# An antibody Fv against a Faecalibacterium acyl carrier protein

Target sequence: MERAEIISQITAILEDVAEVSPEDVTESSVLMDDLDLSSMEILTIVADLEETFGLRIPEKELRNFVTMGDLVDYLAANVG

Starting Fv: VH: EVTLKESGPALVKPTQTLTLTCTFSGFSLNTKVMGVGWIRQPPGKALEWLANIHWNDDKYYNPSLKNRLTISKDTSKNQVVLTMTNMDPVDTATYYCARIDWSNLNVWGQGTMVTVSS VL: DIQMTQSPSSLSASVGDRVTITCLASEDIEKFLAWYQQKPGKAPKLLIYAAEILKSGVPSRFSGSGSGTDYTLTISSLQPEDFATYYCQQYYDDPWTFGGGTKVEIK

This is the structural model for those sequences.
Amino acid sequence: MERAEIISQITAILEDVAEVSPEDVTESSVLMDDLDLSSMEILTIVADLEETFGLRIPEKELRNFVTMGDLVDYLAANVG
Amino acid sequence: EVTLKESGPALVKPTQTLTLTCTFSGFSLNTKVMGVGWIRQPPGKALEWLANIHWNDDKYYNPSLKNRLTISKDTSKNQVVLTMTNMDPVDTATYYCARIDWSNLNVWGQGTMVTVSS
Amino acid sequence: DIQMTQSPSSLSASVGDRVTITCLASEDIEKFLAWYQQKPGKAPKLLIYAAEILKSGVPSRFSGSGSGTDYTLTISSLQPEDFATYYCQQYYDDPWTFGGGTKVEIK
């Protein structure tokens, strides 16, 4: 899957879950401190990503998700 | 607003067991990625990590303390308890509890000074 | 155990100076590194996590950098309120460990 398509799908989930405007998101955007997402919102987004991409994200990977780019990198590496 | 407050005795005699309670509000230990850590600081010295307890009841201890530590939680009371056995004057320190949020110690209590002396 | 070696142990600098504090990990910690500021009589305050991410509300004169074993906290223009002790801390692996601290004194 193309990186741009992954970004588009994550951004749509961000808007749906937390009303984050797509214009405010770059790969360098910090999930908690730039996008003002709570831990619960991030967990909801991760659950939606699992469903959308048909994969399970191991709990140990959660600490790696600091920025938008971290989510994109994970999906790019793991979506077959 | 997230807050944590340490409570326990200010004075402990050598060989006694110290019990410290961290009472917190504004978050729940039922929430994935959450935990509470204990850190101490002897007067004028560096920070030393003691123990963590996480939402899933995983527990981690500083091995240099030779199994003197026990950590537990009561999620319904928003409390975490640290027990440290066989106290010695070198254990005199300010003891802090702090929230672990996504692996970071991002909110700290004000600390409680514990003096170990005859 | 991952040892964190912090240097210098203390420094004196003037308001407006650029201050650099280094932290060396005994093994690769993959940027799982935090920096804390502690003022006398107060609890530590998280400044930076993931080696380079500023916590919300931290002034932009603070920055973190590094990878692997070598990490740096920089204060680009020291202010009077930056008089404090700074600690690095790795959270890559248990046990979590802190550096020995760097005391920053304003001349």

The site on this acyl carrier protein is mostly helical. Its nonpolar residues M32, M40, L43 and L62 lie among polar S39 and charged D33, E59 and R63, with V30 and V66 in loops. In the starting design, the heavy chain covers the area around L43 and L62, while the light chain meets D33, R63 and the two valines.

All structures and outcomes here come from computation, and no affinity has been measured. Numbering runs sequentially along each chain and follows no antibody convention. Binder residues are marked heavy or light, and unmarked residues belong to the target. Each variant is built on the baseline, the best design so far.

## The CDR3 loops at L62 and R63

Should light Y91D be adopted, the target is predicted to be held far more weakly. Light Y91, in CDR-L3, hydrogen-bonds to R63 through its backbone, and the variant has no reliable placement on the target. Aspartate retains that backbone, so the tyrosine ring may matter for supporting the loop.

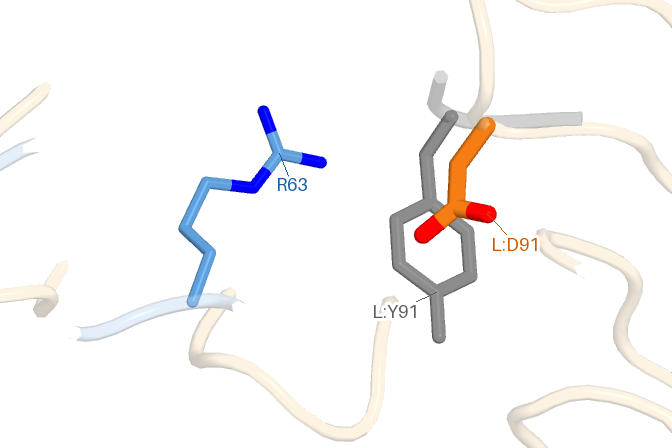
Light Y91D beside R63, with the old side chain gray, the new one orange and the target blue. Each close-up shows one of several predicted models, with close polar atoms joined by dashes; the description keeps to bonds found in a majority of the models.

Heavy W102V with light Y92T produces far looser predicted binding than the baseline. Heavy W102, in CDR-H3, lies against M32, S39, I42, L43 and L62 and hydrogen-bonds to the L62 backbone, while the backbone of light Y92 bonds to R63. The variant's binding geometry is uncertain, and the loss cannot be assigned to either mutation.

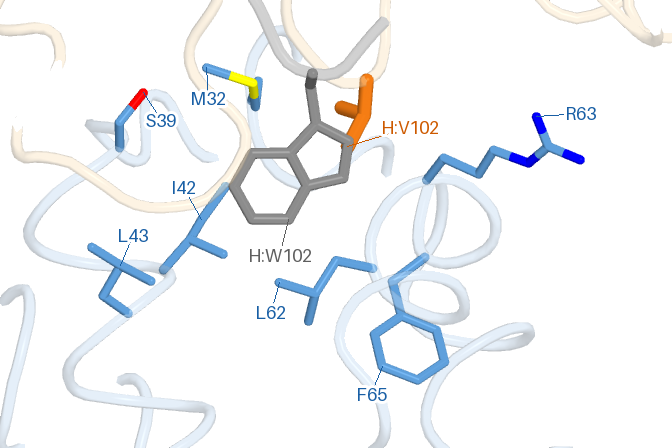
Heavy W102V among target M32, S39, I42, L43, L62, R63 and F65.

Given heavy W55K and light Y91K, modelled binding drops steeply. Heavy W55, in CDR-H2, only grazes E59 in the baseline, and no dependable complex emerges with the two lysines. Both charges tried at light 91 thus accompany large losses, consistent with a structural role for the ring, although the heavy mutation may contribute here.

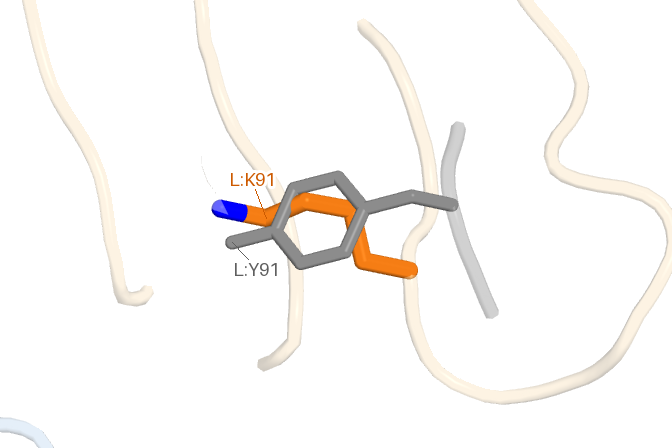
Light Y91K, with no target residue near enough to be drawn.

## The heavy chain around S39 and L43

Predicted binding strength for heavy K32T/D101W seems far lower than for the baseline. Heavy K32, in CDR-H1, rests against L43, E59 and L62, and heavy D101, in CDR-H3, hydrogen-bonds to S39. The variant cannot be placed with confidence. Either shortening the lysine or replacing a small acid with a bulky ring could be responsible.

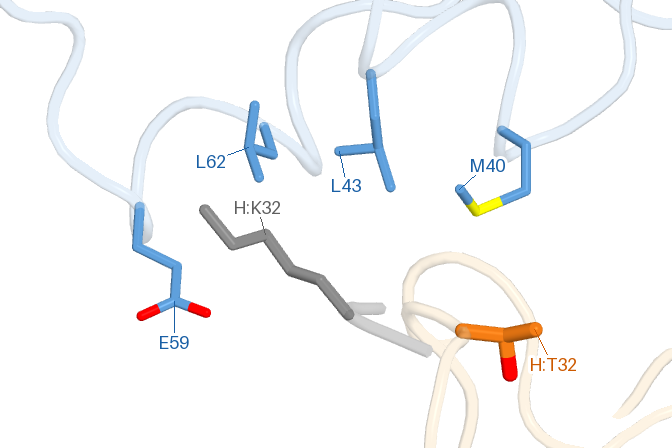
Heavy K32T laid onto the baseline pose, near target M40, L43, E59 and L62.

With heavy T31S/K32S, the target is expected to be held much more weakly. Heavy T31 touches M40 in the baseline, so the two serines trim away carbon from both of these CDR-H1 contacts. Lost packing is a plausible cause, though the modelled complex is too uncertain to show it.

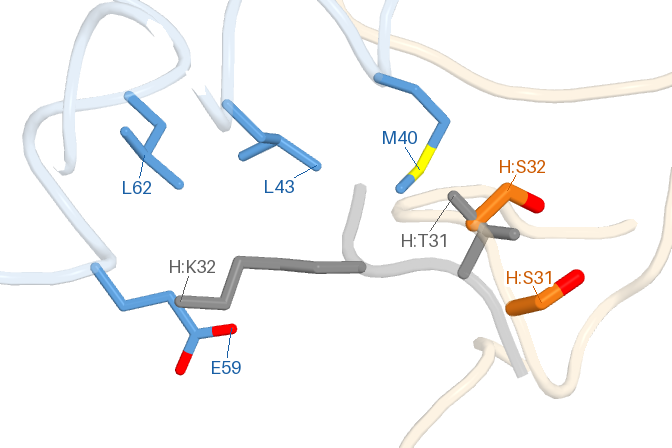
Heavy T31S/K32S laid onto the baseline pose, near target M40, L43, E59 and L62.

Heavy D101M alone produces far looser computed binding. Methionine cannot reproduce the carboxylate's hydrogen bond to the S39 hydroxyl, and the Fv finds no well-defined position. This single mutation suggests that heavy 101 needs a good hydrogen-bond acceptor, which would also fit the result with tryptophan.

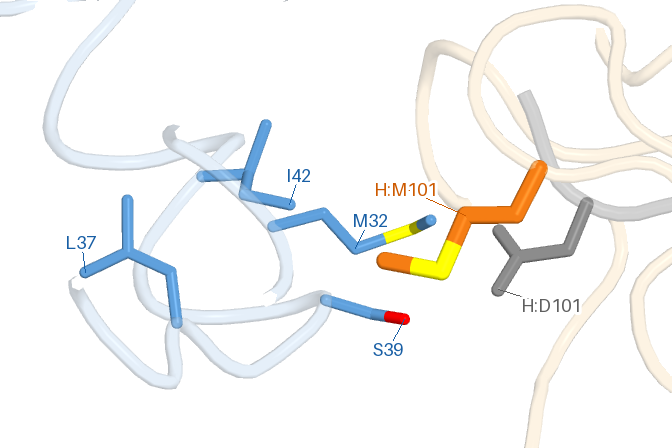
Heavy D101M near target M32, L37, S39 and I42.

## CDR-L2 and the target's loops

Given light I53Y, predicted binding rises sharply. The isoleucine sits against V30 and V66, and tyrosine keeps both contacts while extending to T67. The larger ring probably covers this loop surface more fully. The variant becomes the baseline.

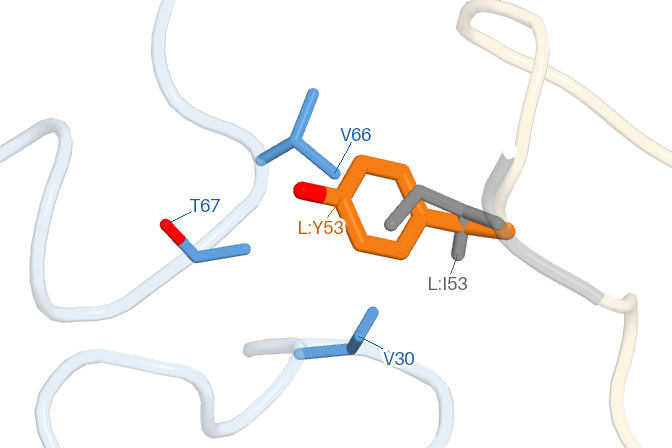
Light I53Y against target V30, V66 and T67.

## The polar residues of the site

Modelled binding strength for heavy D101E/S103D seems higher than for the baseline. Heavy E101 preserves the hydrogen bond to S39 and, being one carbon longer, also reaches M32. Where heavy S103 only brushes R63, aspartate forms a salt bridge.

The neighbors adjust. Heavy W102 gains a hydrogen bond to S39 but gives up its packing there and its bond to the L62 backbone, and heavy V33 eases off L43. Both acids appear suited to their partners, but their contributions cannot be separated. Both are carried forward.

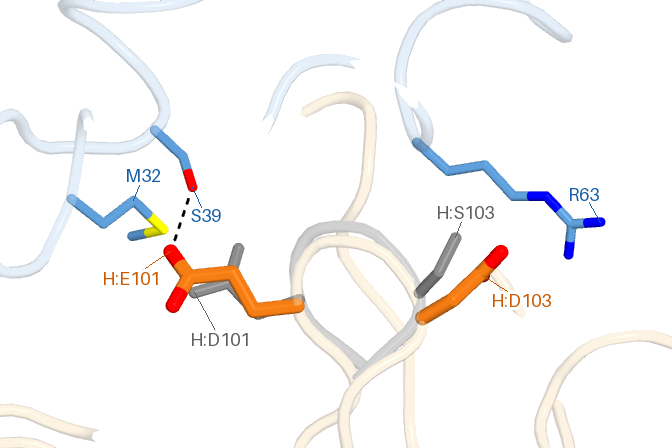
Heavy D101E/S103D with target M32, S39 and R63.

Should heavy D103K and light F32K be adopted, the predicted hold on the target is far weaker. In the baseline, heavy D103 pairs with the charge of R63 while light F32, in CDR-L1, lies against it. The variant yields no trustworthy arrangement, plausibly because two lysines would repel the arginine.

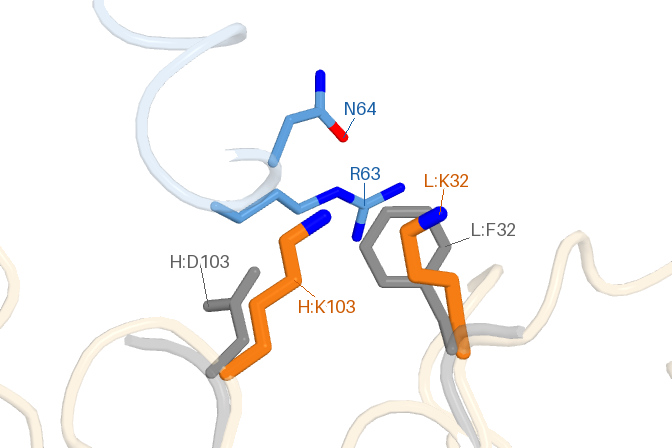
Heavy D103K and light F32K laid onto the baseline pose, near target R63 and N64.

Heavy V33L with light S56K produces roughly equivalent predicted binding. Heavy V33 only skims S39, L43 and L62, whereas leucine settles against L62. In CDR-L2, light K56 keeps the serine's packing and backbone hydrogen bond with D33 and adds a salt bridge to D36. Heavy E101 and W102 gain packing against S39, and the tryptophan's hydrogen bond returns from S39 to the L62 backbone. The added contacts bring no clear benefit, and the baseline stands.

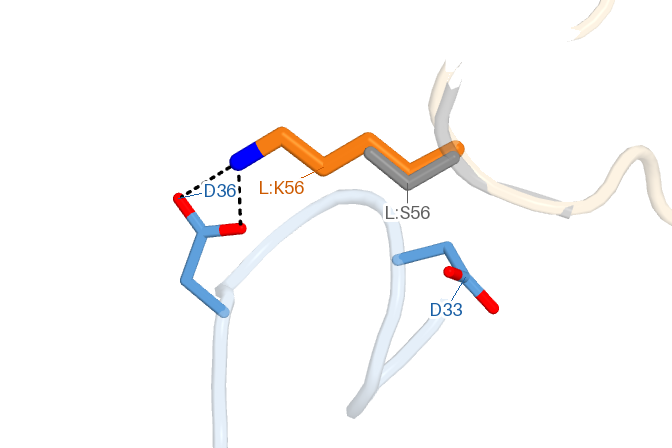
Light S56K beside target D33 and D36.

## CDR-H3 and the surrounding loops

Given heavy W102I and light F32Y, computed binding drops. Isoleucine touches L62 and R63, giving up the tryptophan's contacts with M32, S39, I42 and L43. Light Y32 stays against R63 and adds a hydrogen bond to N64. Elsewhere, heavy V33 regains L43 and heavy W55 packs against and hydrogen-bonds to E59, while heavy K32 loses a salt bridge to E59 and heavy E101 leaves M32. These mixed changes do not single out a cause.

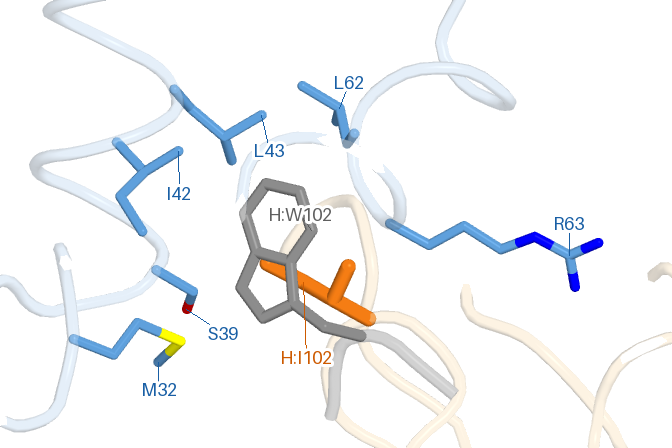
Heavy W102I among target M32, S39, I42, L43, L62 and R63.

Expected binding strength for heavy W102H/D103Q is far lower than for the baseline. Histidine offers less nonpolar surface than tryptophan, and neutral glutamine cannot form the salt bridge to R63. Either could matter, but there is no credible model of the complex from which to read new contacts.

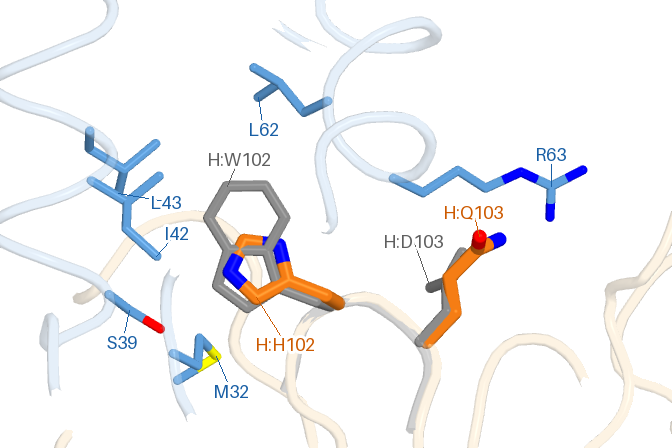
Heavy W102H/D103Q laid onto the baseline pose, near target M32, S39, I42, L43, L62 and R63.

Should heavy W102I/N104L be adopted, the target is predicted to be held more tightly. Heavy I102 again exchanges the tryptophan's broad contacts for L62 and R63. Heavy V33 again meets L43, and heavy W55 engages E59 as heavy K32 loses its salt bridge. Neither asparagine nor leucine at heavy 104 makes lasting contact with the target.

The two isoleucine variants fare differently, so the accompanying mutation matters. Heavy L104 may help shape CDR-H3, light Y32 may carry a cost, or both. Heavy W102I/N104L joins the baseline.

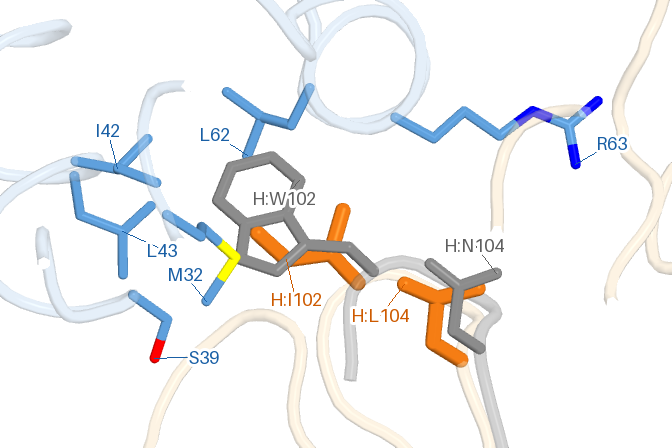
Heavy W102I/N104L with target M32, S39, I42, L43, L62 and R63.

Heavy V33R with light A50Y produces far looser modelled binding. Arginine lies against E59 and L62 instead of the valine's partner L43, and tyrosine, in CDR-L2, presses on V66, which alanine scarcely reaches. Heavy E101 and I102 gain contacts with S39, but heavy W55 loses its hydrogen bond to E59, heavy K32 its packing against E59, and light K55 its packing against D33. The larger side chains may shift the Fv out of register.

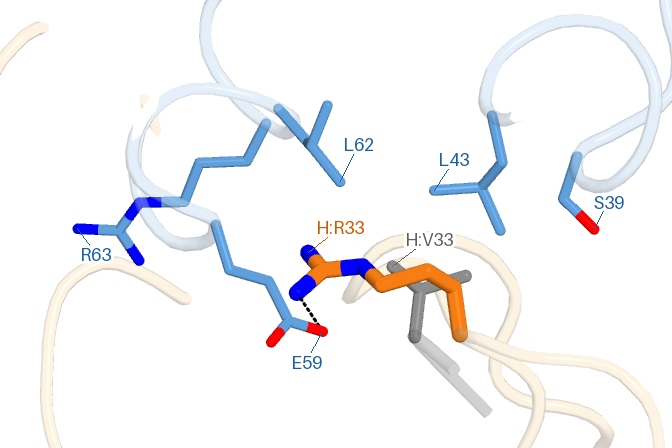
Heavy V33R near target S39, L43, E59, L62 and R63.

Given heavy I102M and light Y53L, predicted binding falls a long way. Methionine touches I42 in place of L62 and R63, and leucine retains V30 and V66 but loses T67. The hydrogen bond from heavy W55 to E59 and the packing of light K55 against D33 also disappear. The result agrees with a preference for tyrosine at light 53, though either mutation could contribute.

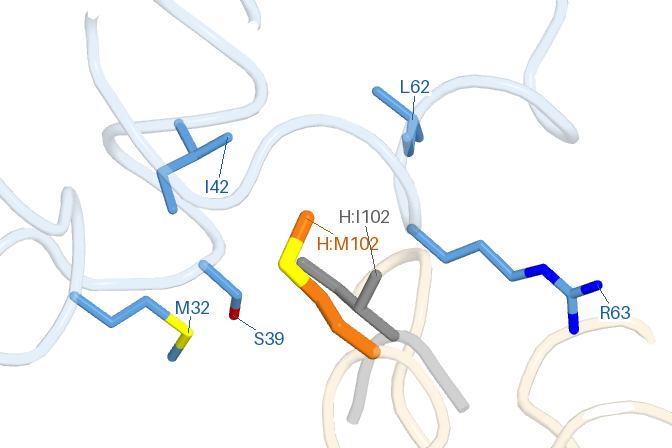
Heavy I102M among target M32, S39, I42, L62 and R63.

## The interface as a whole

The best design in the series carries heavy D101E/W102I/S103D/N104L and light I53Y. It is predicted to bind far better than the start, with a confidently modelled interface.

Final Fv: VH: EVTLKESGPALVKPTQTLTLTCTFSGFSLNTKVMGVGWIRQPPGKALEWLANIHWNDDKYYNPSLKNRLTISKDTSKNQVVLTMTNMDPVDTATYYCARIEIDLLNVWGQGTMVTVSS VL: DIQMTQSPSSLSASVGDRVTITCLASEDIEKFLAWYQQKPGKAPKLLIYAAEYLKSGVPSRFSGSGSGTDYTLTISSLQPEDFATYYCQQYYDDPWTFGGGTKVEIK

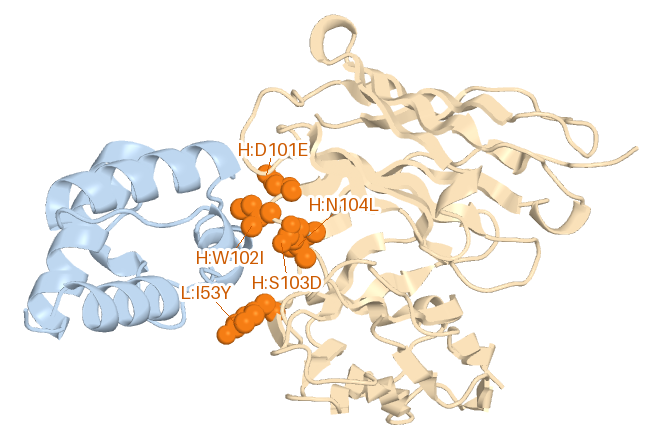
The final complex, with the target pale blue, the binder pale orange and side chains that differ from the start as orange spheres.

The predictions favor tyrosine at light 53, spanning V30, V66 and T67, which is the one gain traced to a single mutation. In CDR-H3 they favor acids at heavy 101 and 103, facing S39 and R63, with a hydrophobic residue between them. Isoleucine at heavy 102 does best when paired with leucine at heavy 104, while valine, histidine and methionine appear only in double mutants that fare poorly.

Around this center, the favored design keeps heavy T31, K32 and V33 over M40 and L43, and heavy W55 at E59. Light Y49, K55 and S56 meet D33, while the light F32 ring and the backbones of light Y91 and Y92 hold R63. The predictions disfavor aspartate at light 91 and a nonpolar residue at heavy 101. On the less direct evidence of paired mutations, they also argue against lysines around R63, a shortened heavy 32, and large side chains at heavy 33 and light 50 together.